A helical minibinder against a loop of a NIPSNAP protein

Let us begin with a proline. Its ring offers a small nonpolar surface in a loop otherwise crowded with charged side chains, and the loop belongs to our target, a NIPSNAP domain-containing protein from a Pyrinomonadaceae bacterium.

The target sequence: MRKALLGALFVTTLLVANNAAFAQNPNYEAGPVWRMIYYRIKPGQDAASWKDFQENLKPIFEQAKKEGTFLDYKIFQNPLKDRPDDWDVLLTIALPNYAMLDQLEAKAAALYSKHYGSPEASAAAGKKRGELREVISMRLVREVSLK

The starting design, a minibinder of 73 residues: NEAEIARLEAEKAALKAALYYLSEDIRDTRKQIAAAGGGKSPALVAELKELEEQWMGKRRELKKVLKQLEALQ

A model of the two together, with the target as the first chain:
Amino acid sequence: MRKALLGALFVTTLLVANNAAFAQNPNYEAGPVWRMIYYRIKPGQDAASWKDFQENLKPIFEQAKKEGTFLDYKIFQNPLKDRPDDWDVLLTIALPNYAMLDQLEAKAAALYSKHYGSPEASAAAGKKRGELREVISMRLVREVSLK
Amino acid sequence: NEAEIARLEAEKAALKAALYYLSEDIRDTRKQIAAAGGGKSPALVAELKELEEQWMGKRRELKKVLKQLEALQ
């Protein structure tokens, strides 16, 4: 039911029918909301962390896309940091709208639990993942398209 | 090119580890400066500057290794 087309129709209807304030800017159109997750990879753990992304994050996130929870996701490497406290990996997740934020934690937790087999197995995997990389920052941003 | 790629990958891993630990030392030194009332400890400020210079040096080395790896791939 959470197809991107359905989400796009919902957003379009809201912009036309009721909440013109966000759609009124003459210079840009509002797009998806992005959750930005910034990681540092632990020393010596690059290969293991990328294997974990491929084997675990990818199937979970592809299912989230299929279900319409995520519109898209992208992963960026930062091999030449500009500052010592910069991130190594940026995981970005496009959400259809701000309303999806209310559901994001529960929907993600369900997908992780299904992938690992139980909430307890997912928690154990999360603890082991902390040996590979750590979240150093999270941001919420809104994509805009210039007219 | 297999042996040279393997050597460069090992050097890359070592440089990334060095940068990680230098970053930890920089963060810790900045915390100590803050706890001491900002720039009130000349020894800590000098230590921070030295650590930052070391970090920059390792970053330059890493940049060279990354370019060498791209040229072989």
């Amino acid at each position: 039911m959470r197809k991107a087309l359905l989400g796009a129709l919902f957003v379009t209807t809201l912009l036309v029918a009721n909440n013109a304030a966000f759609a009124q800017n003459p210079n840009y159109e509002a797009g998806p909301v992005w959750r930005m997750i910034y990681y540092r990879i632990k020393p010596g753990q690059d290969a293991a962390s990328w294997k974990d992304f491929q084997e675990n994050l990818k199937p979970i996130f592809e299912q989230a896309k299929k279900e319409g929870t995520f519109l898209d996701y992208k992963i960026f490497q930062n091999p030449l940091k500009d500052r010592p406290d910069d991130w190594d990996v940026l995981l970005t997740i496009a959400l259809p709208n701000y309303a999806m934020l209310d559901q994001l934690e529960a929907k993600a937790a369900a997908l992780y639990s299904k992938h690992y087999g139980s909430p307890e197995a997912s928690a154990a995997a999360g603890k082991k993942r902390g040996e590979l990389r750590e979240v150093i920052s999270m941001r919420l941003v809104r994509e805009v398209s210039l007219k | 090119n297999e042996a040279e790629i393997a050597r460069l990958e090992a050097e890359k891993a070592a440089l990334k580890a060095a940068l990680y630990y230098l970053s930890e030392d920089i963060r810790d030194t900045r915390k100590q400066i803050a706890a001491a009332g900002g720039g009130k400890s000349p020894a800590l400020v000098a230590e921070l500057k030295e650590l930052e210079e070391q970090w920059m040096g390792k970053r330059r080395e890493l940049k060279k290794v990354l370019k060498q790896l791209e040229a072989l791939q």

Every structure and binding outcome here is a computed prediction, with no affinity measurement behind it.

That proline is P84, in the target loop running from N78 to D85. The site also takes in R40, I41 and D88 on strands, a loop from K42 to G44, and D46 on a helix. At the start, the binder's first helix placed Y20 and Y21 against target P43, and S23 and I26 against P84. Its second helix laid W55 across target K81, R83 and P84, and gathered R59, L62, K63 and L66 around L80. Each trial altered the best design so far, which I will call the reference, and was compared with it.

Trial 1, Y20M/I26N/W55E, greatly reduced predicted binding. The model could not place the variant reliably, so we have only the old contacts to reason from. Binder Y20 had rested on target R40 and P43, while I26 and W55 both covered P84. Aromatic and branched nonpolar side chains suit proline rings, and putting asparagine and glutamate beside P84 probably removed much of that cover.

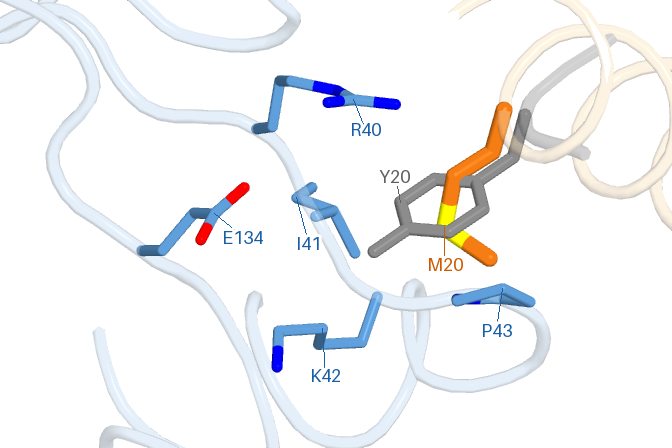
Y20M, laid onto the earlier design's pose, near target R40, K42 and P43, with the old side chain gray, the new one orange and target residues blue. The close-ups each come from a single predicted structure, whose polar contacts are dashed; the discussion ignores those that don't recur across predictions.

In trial 2, R27Q/R59L/L62F, the modelled interaction became far weaker, with no dependable pose. Binder R59 had lain against target L80, hydrogen-bonded to the K81 backbone and formed a salt bridge with D82. Leucine can make neither polar interaction, a plausible cause, although the bulkier ring at 62 or the glutamine at 27 may have contributed.

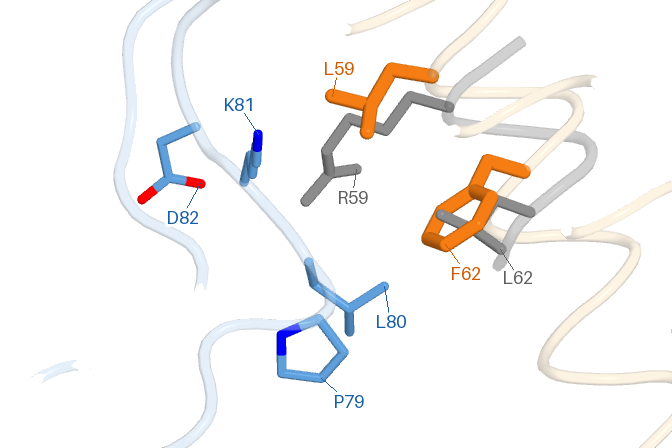
R59L and L62F beside target L80, K81 and D82.

Trial 3 brought R27V/L66F, which underperformed in silico. Valine removed a positive charge from beside target R40, but only grazed D85. Phenylalanine met target P79 and L80 just as leucine had, and binder R59 added contact with K81. These contacts do not clearly explain the decline.

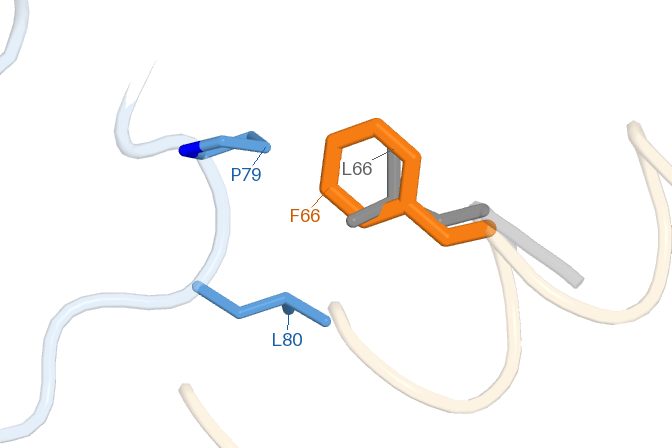
L66F next to target P79 and L80.

With E24D/W55F in trial 4, predicted binding was reduced and the pose became uncertain. Both changes kept the chemical class while shrinking the side chain. Aspartate may have been too short for the salt bridge that binder E24 made with target R40, and phenylalanine may have covered less of K81, R83 and P84 than tryptophan did.

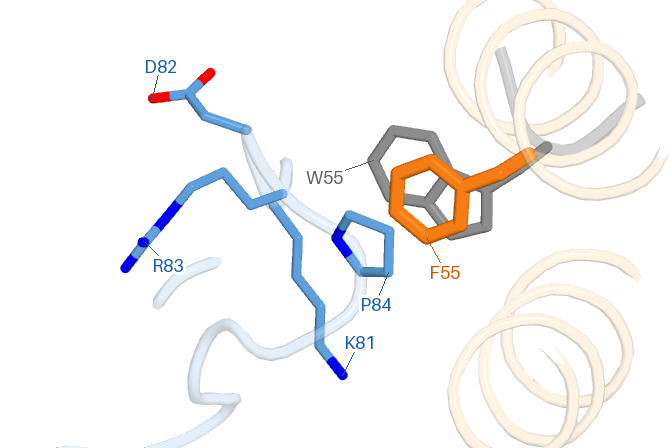
W55F alongside target residues K81 to P84.

Trial 5, R27F/E53K, made the modelled interaction stronger. Binder R27 had held its positive charge close to target R40, whereas F27 settled against R40, P84 and D85. Binder W55 also extended its contact to D82. Position 53 had no lasting contact before or after, so I would infer that the ring mattered more, replacing repulsion with packing, though it was not tested alone. This variant became the reference.

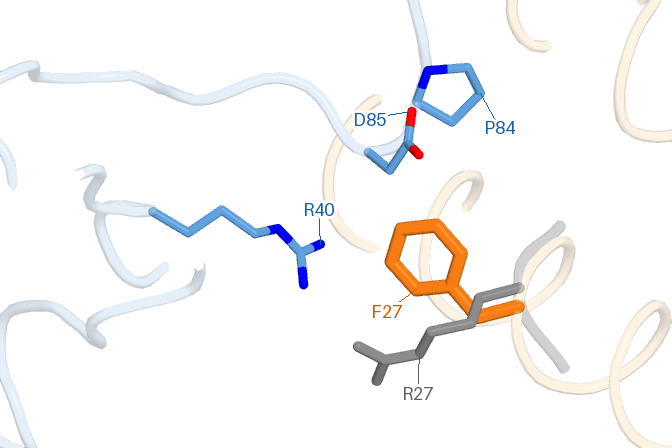
R27F among target R40, P84 and D85.

Predicted binding fell sharply in trial 6, with R59Q/L66Q. Binder Q59 kept the hydrogen bond to the target's K81 backbone but gave up the D82 salt bridge and the contact with L80. Q66 merely brushed L80, and binder L62 came away from it too. Elsewhere, binder Y20 lost a backbone hydrogen bond to target R40, and binder E24 approached the like-charged target E134. The surviving bond at 59 apparently could not make up for uncovering L80 and losing the charge pair.

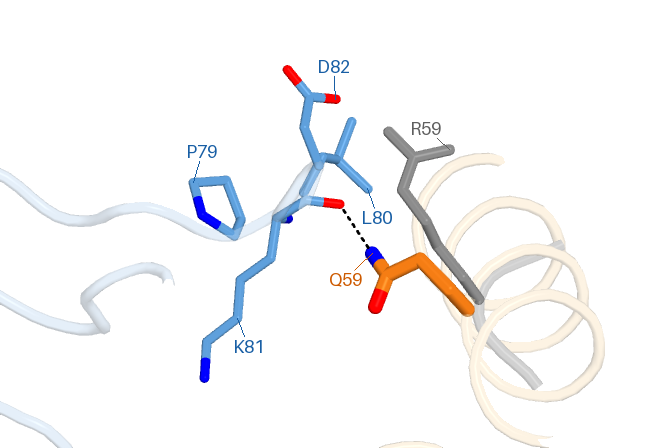
R59Q near target L80, K81 and D82.

For trial 7 the changes were F27Q/L62M, and the modelled interaction weakened. Binder Q27 retained only D85 of the ring's target partners, while M62 still lay against L80. Binder K16 gained a salt bridge to target D88 and S23 a hydrogen bond to R40, though Y20 lost its bond to R40. The new polar contacts seemingly did not repay the packing lost on R40 and P84.

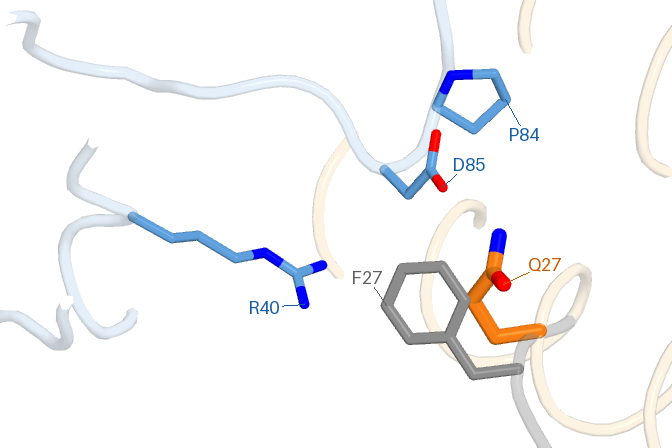
F27Q facing target R40, P84 and D85.

Trial 8, K16S/L62M, underperformed the reference in silico. Serine gave up the salt bridge from binder K16 to target D46, and this time M62 left L80 and only skimmed P79. Binder F27 and Y20 also loosened their hold on target R40. With losses on both helices, neither change could be singled out.

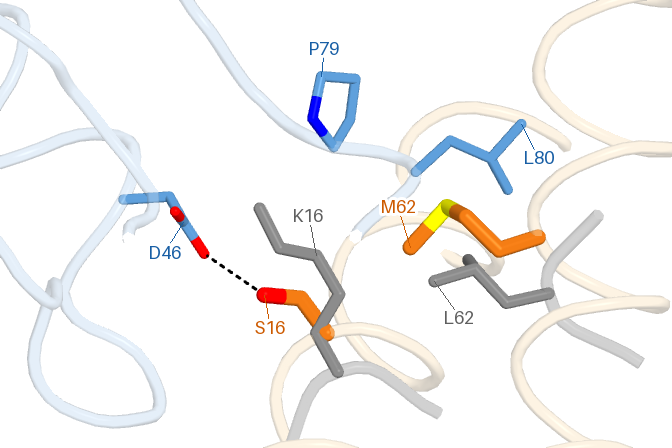
L62M and K16S with target D46, P79 and L80.

In trial 9, A17E/Y20R/M56F improved predicted binding. Binder A17 had scarcely reached target P43, but E17 hydrogen-bonded to the backbone of G44. R20 gave up the tyrosine's contacts with target R40, lay along I41, P43 and D46, and formed salt bridges with D46 and D88, despite having target K81 nearby. F56 only brushed D82.

The neighbours rearranged as well: binder K16 lost its salt bridge to D46, and E24 traded its bridge to R40 for contact with P43. Arginine plausibly suited this spot because its long stem can pack while its charged tip reaches the aspartates, but the changes share the credit. All were carried into the new reference.

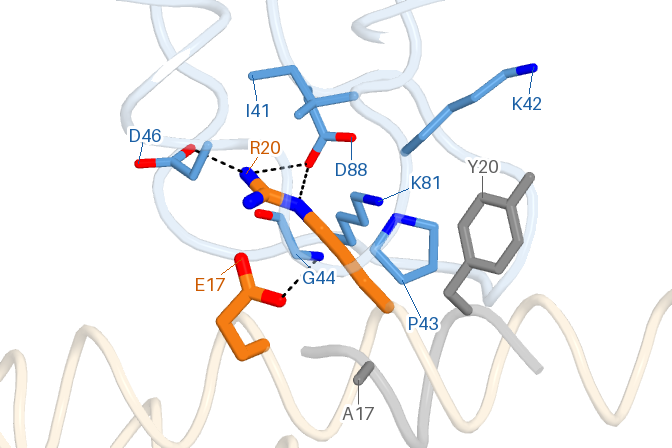
Y20R and A17E near target P43, G44, D46 and D88.

Trial 10, K16A/R30K/L66E, left the modelled interaction much weaker and gave no trustworthy pose. By then binder K16 only grazed target N78 and P79, and R30 only grazed D85. L66 had been firmly against target L80, so a carboxylate beside that hydrophobic side chain is the likeliest suspect.

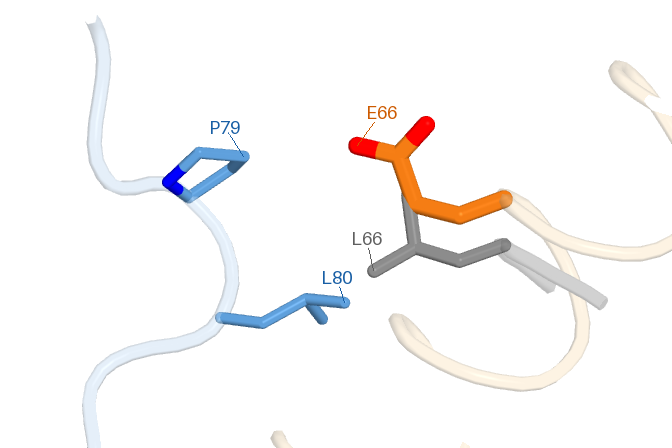
L66E beside target P79 and L80.

After F27M/R30K in trial 11, predicted binding was essentially unchanged. Binder M27 kept contact with target R40 and D85 but not P84, and K30 made no lasting contact. Binder R20 picked up target K42, while W55 let go of D82. This suggested that a long nonpolar side chain could stand in for the ring at 27. The reference kept F27 and R30.

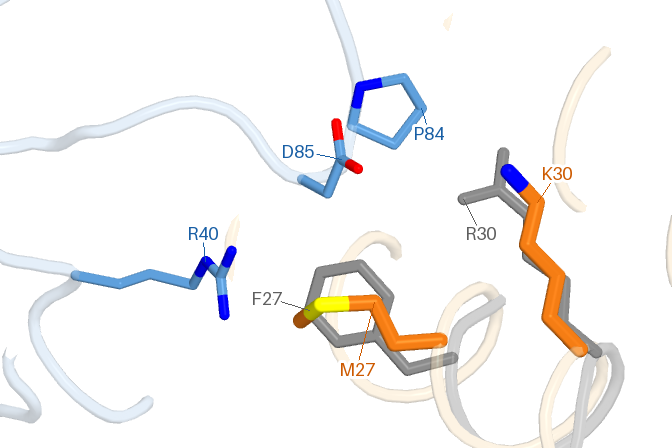
F27M and R30K near target R40, P84 and D85.

Trial 12 combined F27E/R59W and underperformed by a wide margin in silico, without a reliable pose. Glutamate put a negative charge where the binder's ring had touched target P84 and the acidic D85. Tryptophan offered bulk near L80 but no positive charge for D82. Either could have been damaging.

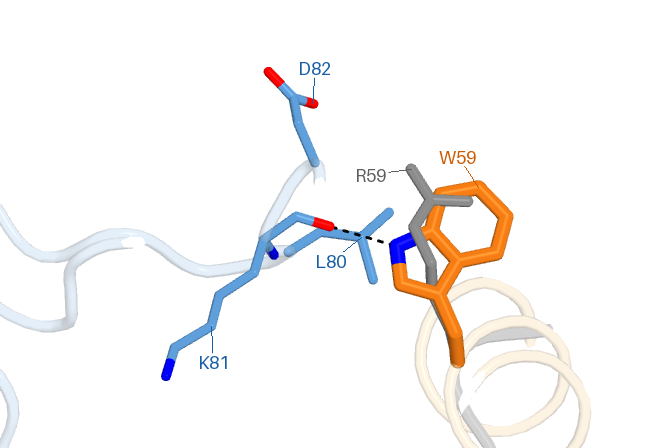
R59W next to target L80, K81 and D82.

The pair K16S/F56H, in trial 13, reduced predicted binding. Binder K16 had made only glancing contact with target N78 and P79, as had F56 with D82, and neither replacement touched the target consistently. Such small losses explain the result poorly. Serine's lower tendency to form a helix might have played a part.

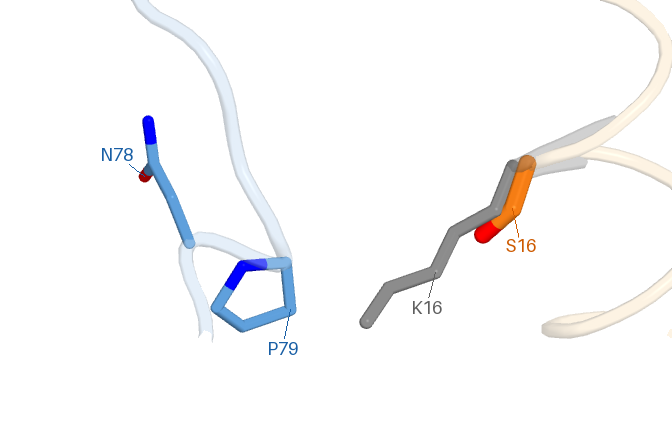
K16S near target N78 and P79.

Trial 14, A46K/L66I, outperformed the reference in silico. Binder position 46 made no lasting contact as either alanine or lysine, and I66 rested on target L80 as leucine had. The contacts therefore do not account for the gain, although a subtly different fit or the added positive charge might. Both changes were kept in the new reference.

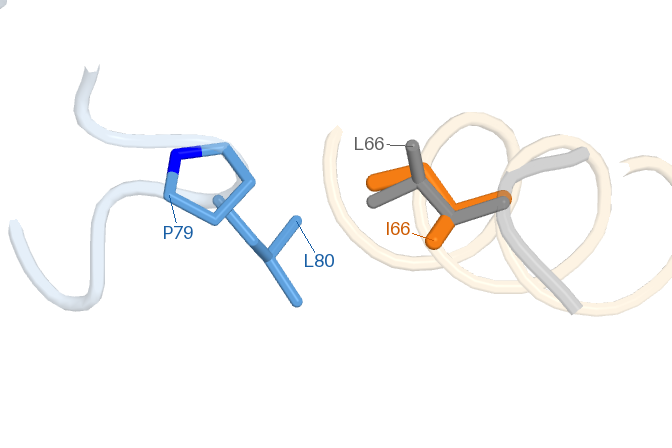
L66I beside target P79 and L80.

With R20N/S23Y/I66K in trial 15, the modelled interaction grew far weaker and the binder could not be placed with confidence. Asparagine lacks the charge and reach with which binder R20 had engaged target D46 and D88. Tyrosine brought a large ring where little S23 had fitted against P84 and bonded to its backbone, and lysine set a charge beside L80. Any of these might have been enough.

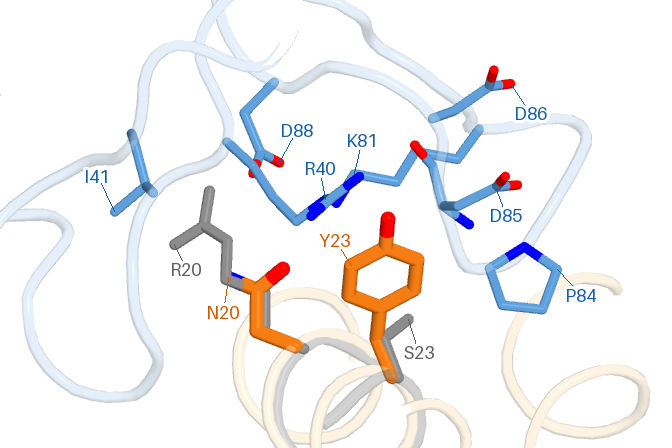
R20N and S23Y, laid onto the earlier design's pose, near target I41, P84 and D88.

Trial 16, E17A/R59H/I66V, cut predicted binding steeply, and no reliable pose emerged. Alanine cannot make the side-chain hydrogen bond from binder E17 to target G44. Histidine is shorter than arginine and mostly neutral, so it probably could not replace the bridge to D82, and valine offers L80 less surface than isoleucine does.

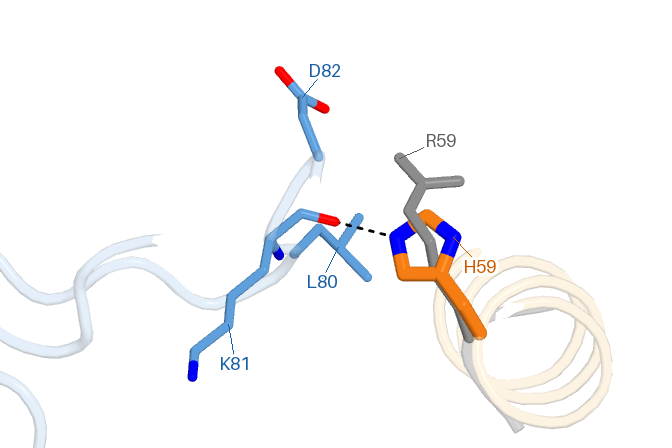
R59H near target L80, K81 and D82.

The best design overall was thus the one from trial 14, carrying A17E/Y20R/R27F/A46K/E53K/M56F/L66I. Its predicted binding was greatly improved over the start, and its interface was modelled with confidence.

Its sequence: NEAEIARLEAEKAALKEALRYLSEDIFDTRKQIAAAGGGKSPALVKELKELEKQWFGKRRELKKVIKQLEALQ

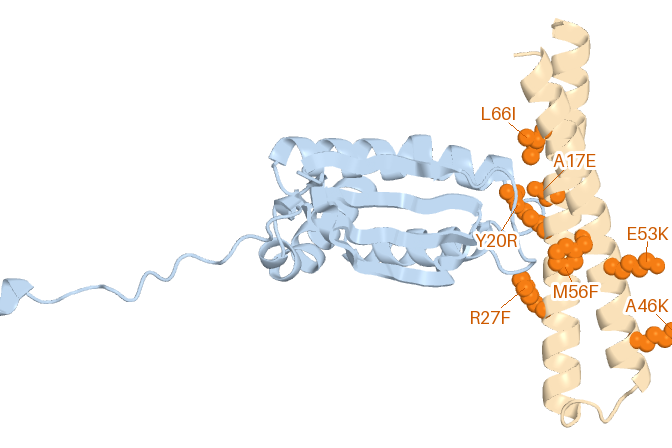
The final complex, with the target pale blue, the binder pale orange and the side chains that differ from the start as orange spheres.

So what does this target want? Since changes always came in groups, the answer for each position is an inference. The predictions favor nonpolar cover for target P84 from binder I26, W55 and F27, with methionine a plausible alternative at 27 and a small serine at 23 bonding to the proline's backbone. Around target L80 they favor leucine at 62 and isoleucine or leucine at 66, with K63 alongside.

They also favor arginines that both pack and pair: binder R59 with target L80, the K81 backbone and D82, and binder R20 with target D46 and D88. Next to R20, binder E17 bonds to the G44 backbone while Y21 and E24 cover P43. What the predictions suggest avoiding is replacing R59, shrinking W55, putting bulk at 23, placing a charge or a short side chain at 27, or bringing a polar or charged group to 66, against the target's L80.